Minibinder recognition of a Terrabacteria chorismate mutase

Target, chorismate mutase: MPRADQRGTNHHTIGRTAVSTATSTASESTNPAGISPGDAAAELDNLREEIDTLDTQLIEMWNRRAELSKRIGQLRMASGGTRLVLDRERAIMSKFRTALGEDGSQVAMLLLRAGRGPL

Starting binder: MKLIKYMNEEEFVELMKEYYPDKYKPILEDPEADEKRKKEIRDYLNSEEQKDDLKDWWRELFLGN

The predicted pose of the binder on its target:
């Protein structure tokens, strides 16, 4: 795989690929699944590249959220107020559990801790 | 560390009781912070109300209200 691989995103593997005869090897050798081995390999590479991009974005959003949450927490502590229950944290955990299922509670807890940890 | 989805009610209460002190520790340990506010925080952290709130939270998460 060349490293200049803009990952071939456009030319042989776009979801709608393709050069009409680019399937030249695939059409004949395909089996019931309809995808040749070469086309499957190319699609795997594209999917992996997309995952890598998403992982980078997730990390960035995680760090941005943690910083904002820390600033919000410091401001709320300093302002005083009557709310001592964790109503915002409770709402956040509910949001993530609803969107992601049971593991969403764990994700939310980790996000909440990232916003309050000293590191 | 046990995953939250596997915790029973008492395990969750204990986890969040540890979380509450960490959240409020900066203000409780600041000698210039408002003493009335510190007292409110300490009173809540030692209360049956806190325990009931945390149990209610666990039930909301796992029983679905």
């Amino acid at each position: 795989m060349p490293r200049a691989d803009q990952r071939g995103t456009n030319h042989h593997t776009i979801g709608r690929t393709a050069v009409s005869t680019a399937t030249s090897t695939a059409s004949e050798s395909t089996n019931p699944a309809g995808i040749s081995p070469g086309d499957a390999a190319a699609e795997l590479d594209n999917l992996r590249e997309e995952i890598d991009t998403l992982d980078t974005q997730l990390i960035e959003m995680w760090n941005r959220r943690a910083e904002l949450s820390k600033r919000i927490g410091q401001l709320r502590m300093a302002s005083g107020g009557t709310r001592l229950v964790l109503d915002r944290e409770r709402a956040i955990m509910s949001k993530f559990r609803t969107a992601l299922g049971e593991d969403g509670s764990q994700v939310a807890m980790l996000l909440l801790r990232a916003g309050r940890g000293p590191l | 560390m046990k995953l939250i989805k596997y915790m029973n009610e008492e395990e969750f209460v204990e986890l969040m009781k540890e979380y509450y002190p960490d959240k409020y520790k900066p203000i409780l340990e600041d000698p210039e912070a408002d003493e009335k506010r510190k007292k409110e925080i300490r009173d809540y952290l030692n209360s049956e109300e806190q325990k009931d709130d945390l149990k209610d939270w666990w039930r909301e998460l796992f029983l679905g209200n």

The structures and binding effects described here may be plausible, but all were computed rather than measured.

1. The binder edits Q50H and K51D, both in helix 3, weakened predicted binding relative to the starting design. They replaced an amide with an imidazole and reversed a charge. Neither design could be placed reliably on the target, so contacts offered no explanation, and the starting design remained the current lead.

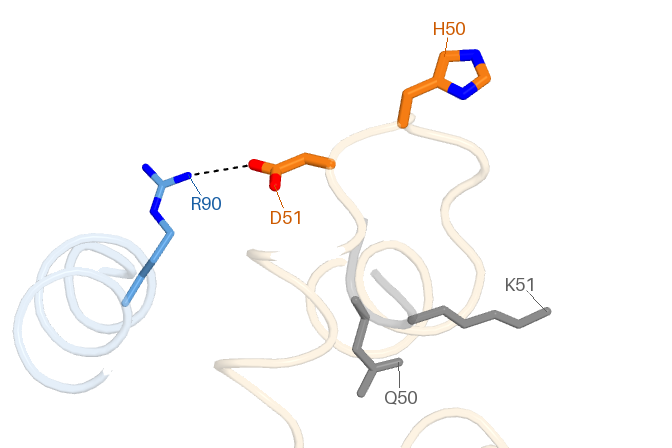
Q50H and K51D near target Arg90, with the old binder laid onto the new pose (old side chains gray, new orange, target blue). The close-ups each come from a single predicted structure, whose polar contacts are dashed; the description keeps to bonds found in a majority of the models.

2. R37M and W57T gave a mutant less likely to bind, by the model. Helix 2 lost a positive charge and helix 3 a large aromatic ring, but with no dependable binding geometry, the cause remained unclear.

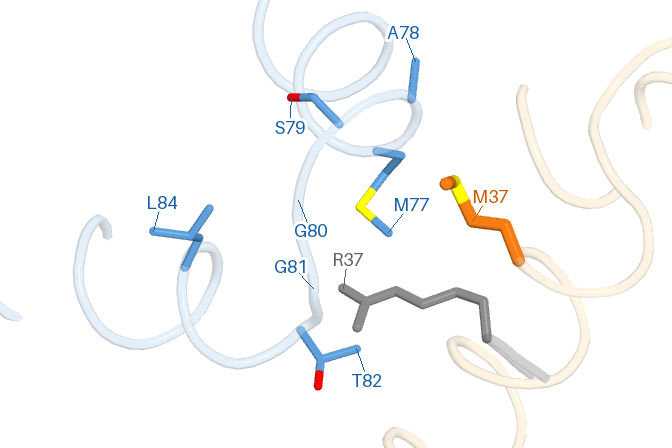
R37M beside target residues Met77 to Thr82 and Leu84.

3. The predicted effect of L15F and M16Q, neighbours in helix 1, was negative. One added a ring and the other a polar amide. Placement on the target stayed uncertain, and the mutant was dropped.

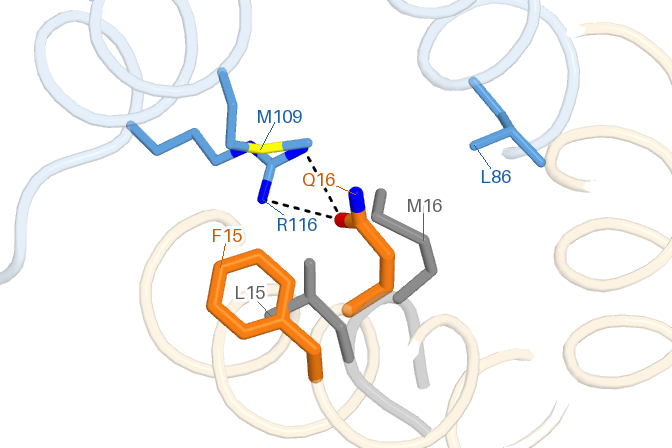
L15F and M16Q with target Leu86, Met109 and Arg116.

4. D22E and F62N were predicted to stabilize the complex greatly, and this mutant became the current lead. A well-defined interface appeared, with Glu22 in binder helix 1 resting against target Arg116, while Asn62 in helix 3 made no lasting contact. The longer acid may have reached the arginine more easily, or removing the phenyl ring may have disfavored competing arrangements. The edits were not tested separately.

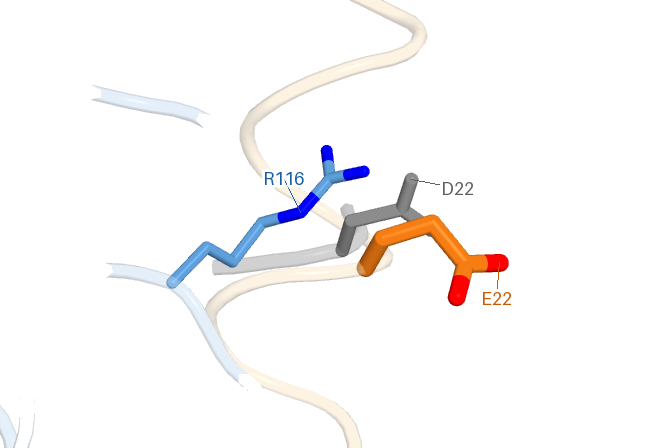
D22E beside target Arg116.

5. With I4H and L15Y, predicted binding was far weaker. Ile4, in the binder's opening loop, had nestled against target Ser105, Gln106 and Met109, with a backbone hydrogen bond to Gln106. Binder Leu15 had also touched that methionine. Both edits brought polar groups to this hydrophobic contact, which may explain why the mutant had no reliable placement.

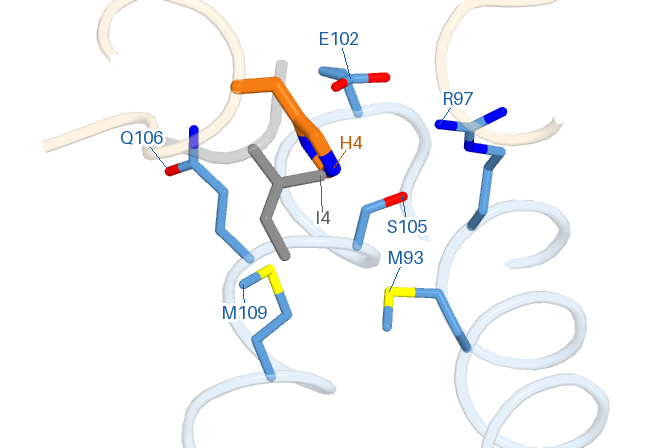
I4H near target Ser105, Gln106 and Met109.

6. L15F and Q50H made the design more likely to bind, by the model, and both were carried forward. Binder Phe15 kept the contact with target Met109, whose thioether generally pairs well with aromatic rings. Binder His50 grazed target Leu86, whereas the glutamine had lacked a steady partner. Elsewhere, binder Arg37 gained a hydrogen bond to target Thr82 and binder Tyr44 reached target Arg83, while other contacts, including binder Phe12 with target Met93, disappeared. Neither edit could be credited alone.

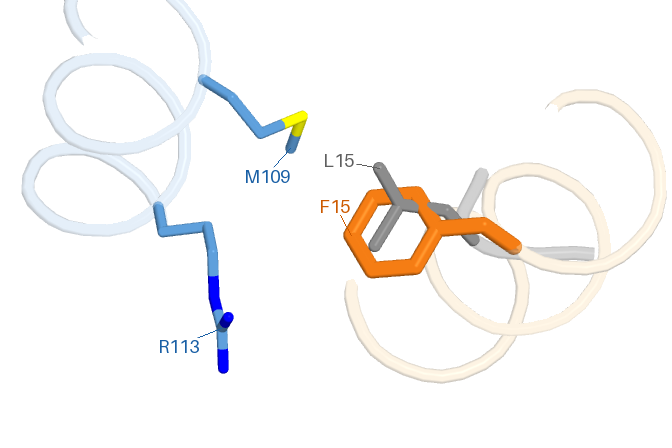
L15F with target Met109 and Arg113.

7. F15Y and Y24P, both in helix 1, were predicted to destabilize the complex severely. Binder Phe15 had lain against target Met109, and binder Tyr24 against target Met77 and Thr82; the mutant had no clear binding mode. Proline removed a ring and may have distorted the helix. Tyrosine at position 15 again accompanied a large loss, though never as the sole edit.

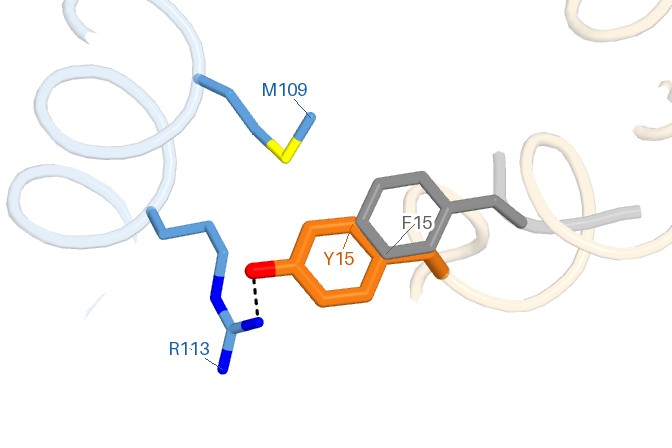
F15Y with target Met109 and Arg113.

8. L3E and Y19F had a strongly negative predicted effect, leaving the interface undefined. In the current lead, loop residue Leu3 touched target Gln106, while Tyr19 in helix 1 lay among target Met109, Arg113 and Arg116. Adding charge to the loop, or removing a hydroxyl from partly polar surroundings, could have been responsible.

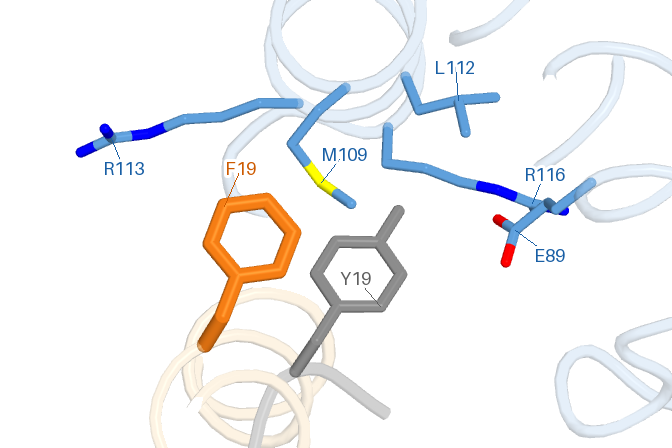
Y19F among target Glu89, Met109, Leu112, Arg113 and Arg116.

9. The mutant carrying R37W and W57V was far less likely to bind, by the model, and could not be positioned with confidence. Binder Arg37 had formed hydrogen bonds to the target's Met77 backbone and Thr82, a pattern that a rigid indole would struggle to reproduce. Binder Trp57 had covered target Leu86, Glu89, Arg90 and Met93, probably too broad a surface for valine.

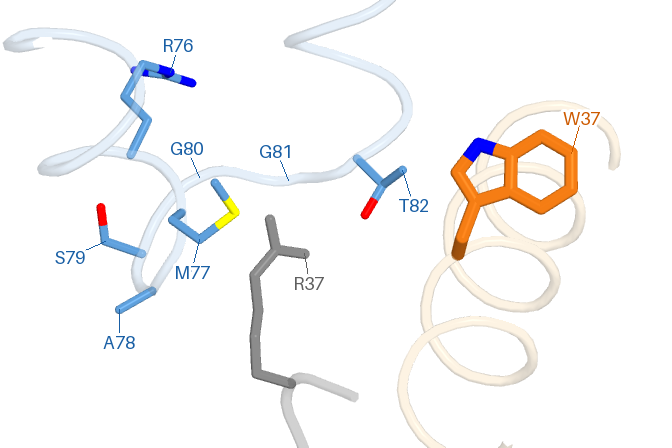
R37W near target residues Arg76 to Thr82, with the mutant laid onto the earlier pose.

10. E22I and R37M weakened predicted binding. Binder Ile22 leaned on target Arg116, which the glutamate had only brushed in the current lead. Binder Met37, however, merely skimmed target Met77, Ala78 and Gly80. Its side chain could not donate the arginine's hydrogen bonds, a loss that plausibly outweighed gains elsewhere, including a hydrogen bond from binder Tyr19 to target Glu89.

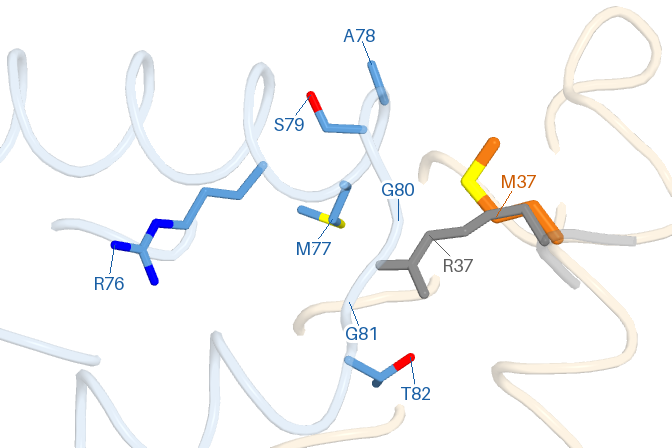
R37M alongside target residues Arg76 to Thr82.

11. In helix 3, W57Y and L61I were predicted to destabilize the complex greatly, and no dependable arrangement remained. Binder Trp57 and Leu61 had shared target Met93, with the leucine also reaching target Arg97. Although conservative, the edits introduced a smaller ring and a β-branched side chain, suggesting that shape mattered here as well as hydrophobicity.

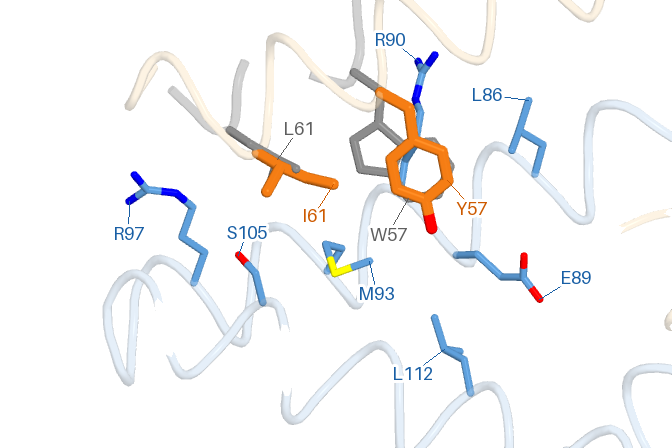
W57Y and L61I near target Leu86, Arg90, Met93 and Arg97.

12. Predicted binding was much weaker after I27F and E48Q, and the binder's position became uncertain. Its Ile27, in helix 1, had met target Met77, whereas Glu48 in helix 3 had no persistent partner. Crowding by phenylalanine was a plausible cause, although the lost charge could also have mattered.

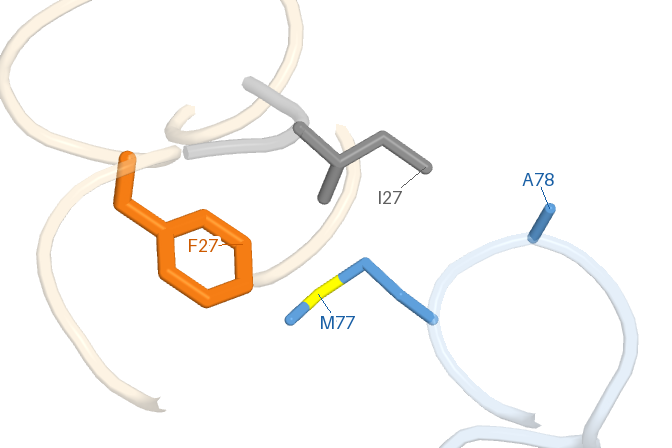
I27F near target Met77 and Ala78, with the mutant laid onto the earlier pose.

13. For Y20K and Y44W, the predicted effect was sharply negative, with no settled interface. Tyr20 in binder helix 1 had touched target Leu86 and hydrogen-bonded to target Glu89. Tyr44 in helix 2 had rested on target Thr82 and Arg83. Lysine could in principle pair with the glutamate but lacked the ring, and tryptophan may have been too bulky.

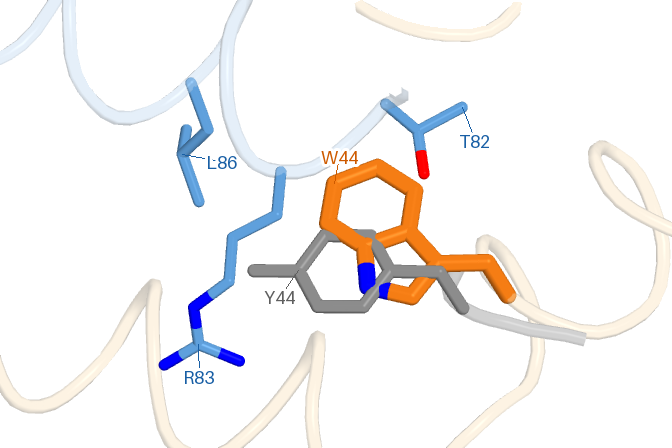
Y44W with target Thr82, Arg83 and Leu86.

14. M1P and E60D left the design far less likely to bind, by the model, and without a reliable orientation. The binder's terminal Met1 had only grazed target Arg113, but Glu60 in helix 3 had formed a salt bridge with target Arg90. Aspartate, one methylene shorter, may have fallen short of that partner, though an effect of proline was not excluded.

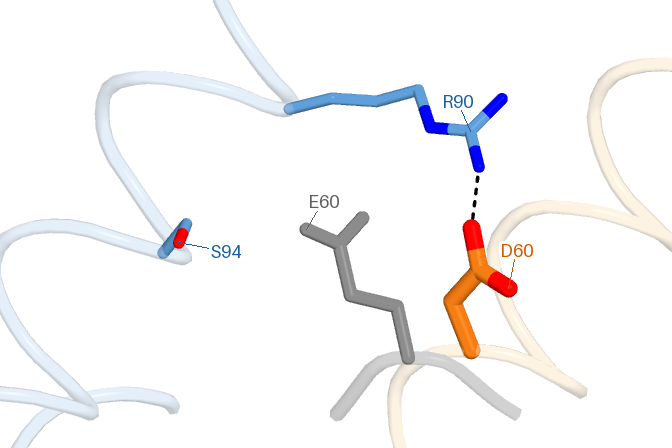
E60D near target Arg90 and Ser94.

15. E49Q and R59K, both in helix 3, strengthened predicted binding and joined the current lead. Binder Gln49 stayed against target Arg83 but gave up the glutamate's salt bridge, and binder position 59 made no steady contact before or after. Binder Glu60 gained packing against target Arg90, while contacts with target Asp103 and Arg97 were lost. These shifts did not readily explain the gain.

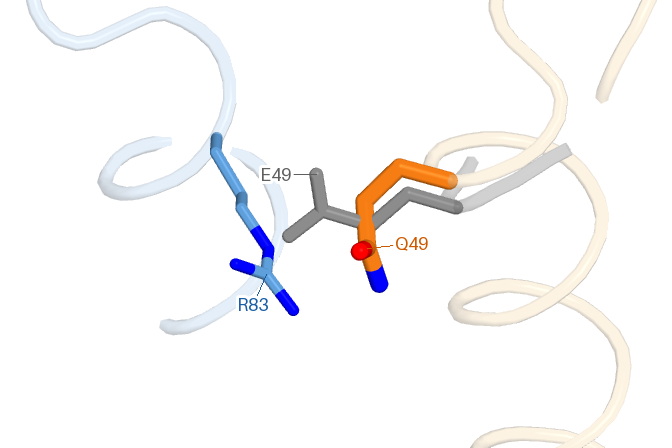
E49Q beside target Arg83.

16. I27Y and R37Q were predicted to destabilize the complex substantially. Binder Tyr27 still touched target Met77, and binder Gln37 retained a hydrogen bond to that residue's backbone. However, the arginine's bonds to the target's Arg76 backbone and Thr82 vanished, as did binder Glu60's packing against target Arg90. The shorter, neutral glutamine probably served this site poorly, although tyrosine may have contributed.

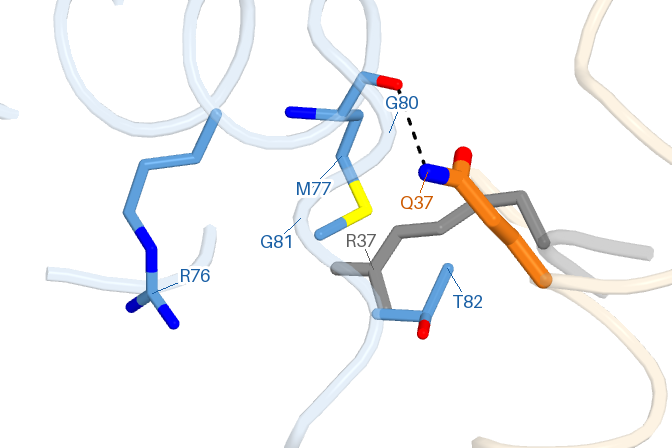
R37Q near target Arg76, Met77, Gly80 and Thr82.

17. P21D and K51D had a positive predicted effect and were kept. Neither position, in helices 1 and 3 respectively, held a steady target contact before or after. Elsewhere, binder Tyr19 gained a hydrogen bond to target Glu89 and binder Leu54 met target Leu86, while binder Glu60 lost packing against target Arg90 but kept its salt bridge. The benefit was presumably indirect, perhaps through helix geometry or added negative charge near an arginine-rich surface.

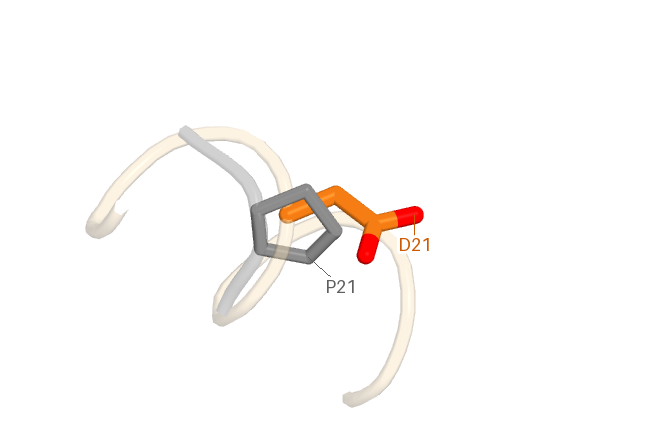
P21D, with no target residue close enough to be drawn.

Mutant 17 was the best design overall, with a confidently modelled interface and far stronger predicted binding than the start. It carried L15F, P21D, D22E, E49Q, Q50H, K51D, R59K and F62N.

Final binder: MKLIKYMNEEEFVEFMKEYYDEKYKPILEDPEADEKRKKEIRDYLNSEQHDDDLKDWWKELNLGN

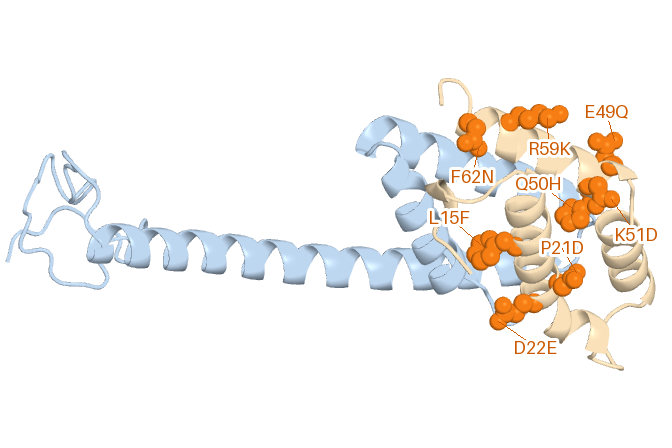
The final complex, with the target pale blue, the binder pale orange and side chains that differ from the start as orange spheres.

The predictions favored hydrophobic cover for two target patches: binder Ile4, Phe15, Met16 and Tyr19 around target Met109, and binder Trp57 and Leu61 across the face running from target Leu86 to Met93. Binder Tyr24, Ile27 and Tyr44 extended the packing toward target Met77 and Thr82.

Among polar groups, they favored a long hydrogen-bond donor, binder Arg37, for the target's Met77 backbone and Thr82. The best design also met target Glu89 with binder Tyr19, Tyr20 and Lys23, and paired target Arg83 and Arg90 with binder Asp53 and Glu60. It retained Glu22 and Asn62, the binder pair with which a defined interface first appeared.

The predictions disfavored mutants with polar replacements near target Met109, proline at binder position 24, larger rings at 27 or 44, smaller side chains at 57 or 60, or any tested substitute for Arg37. Because all edits came in pairs, these preferences for individual positions remained inferences.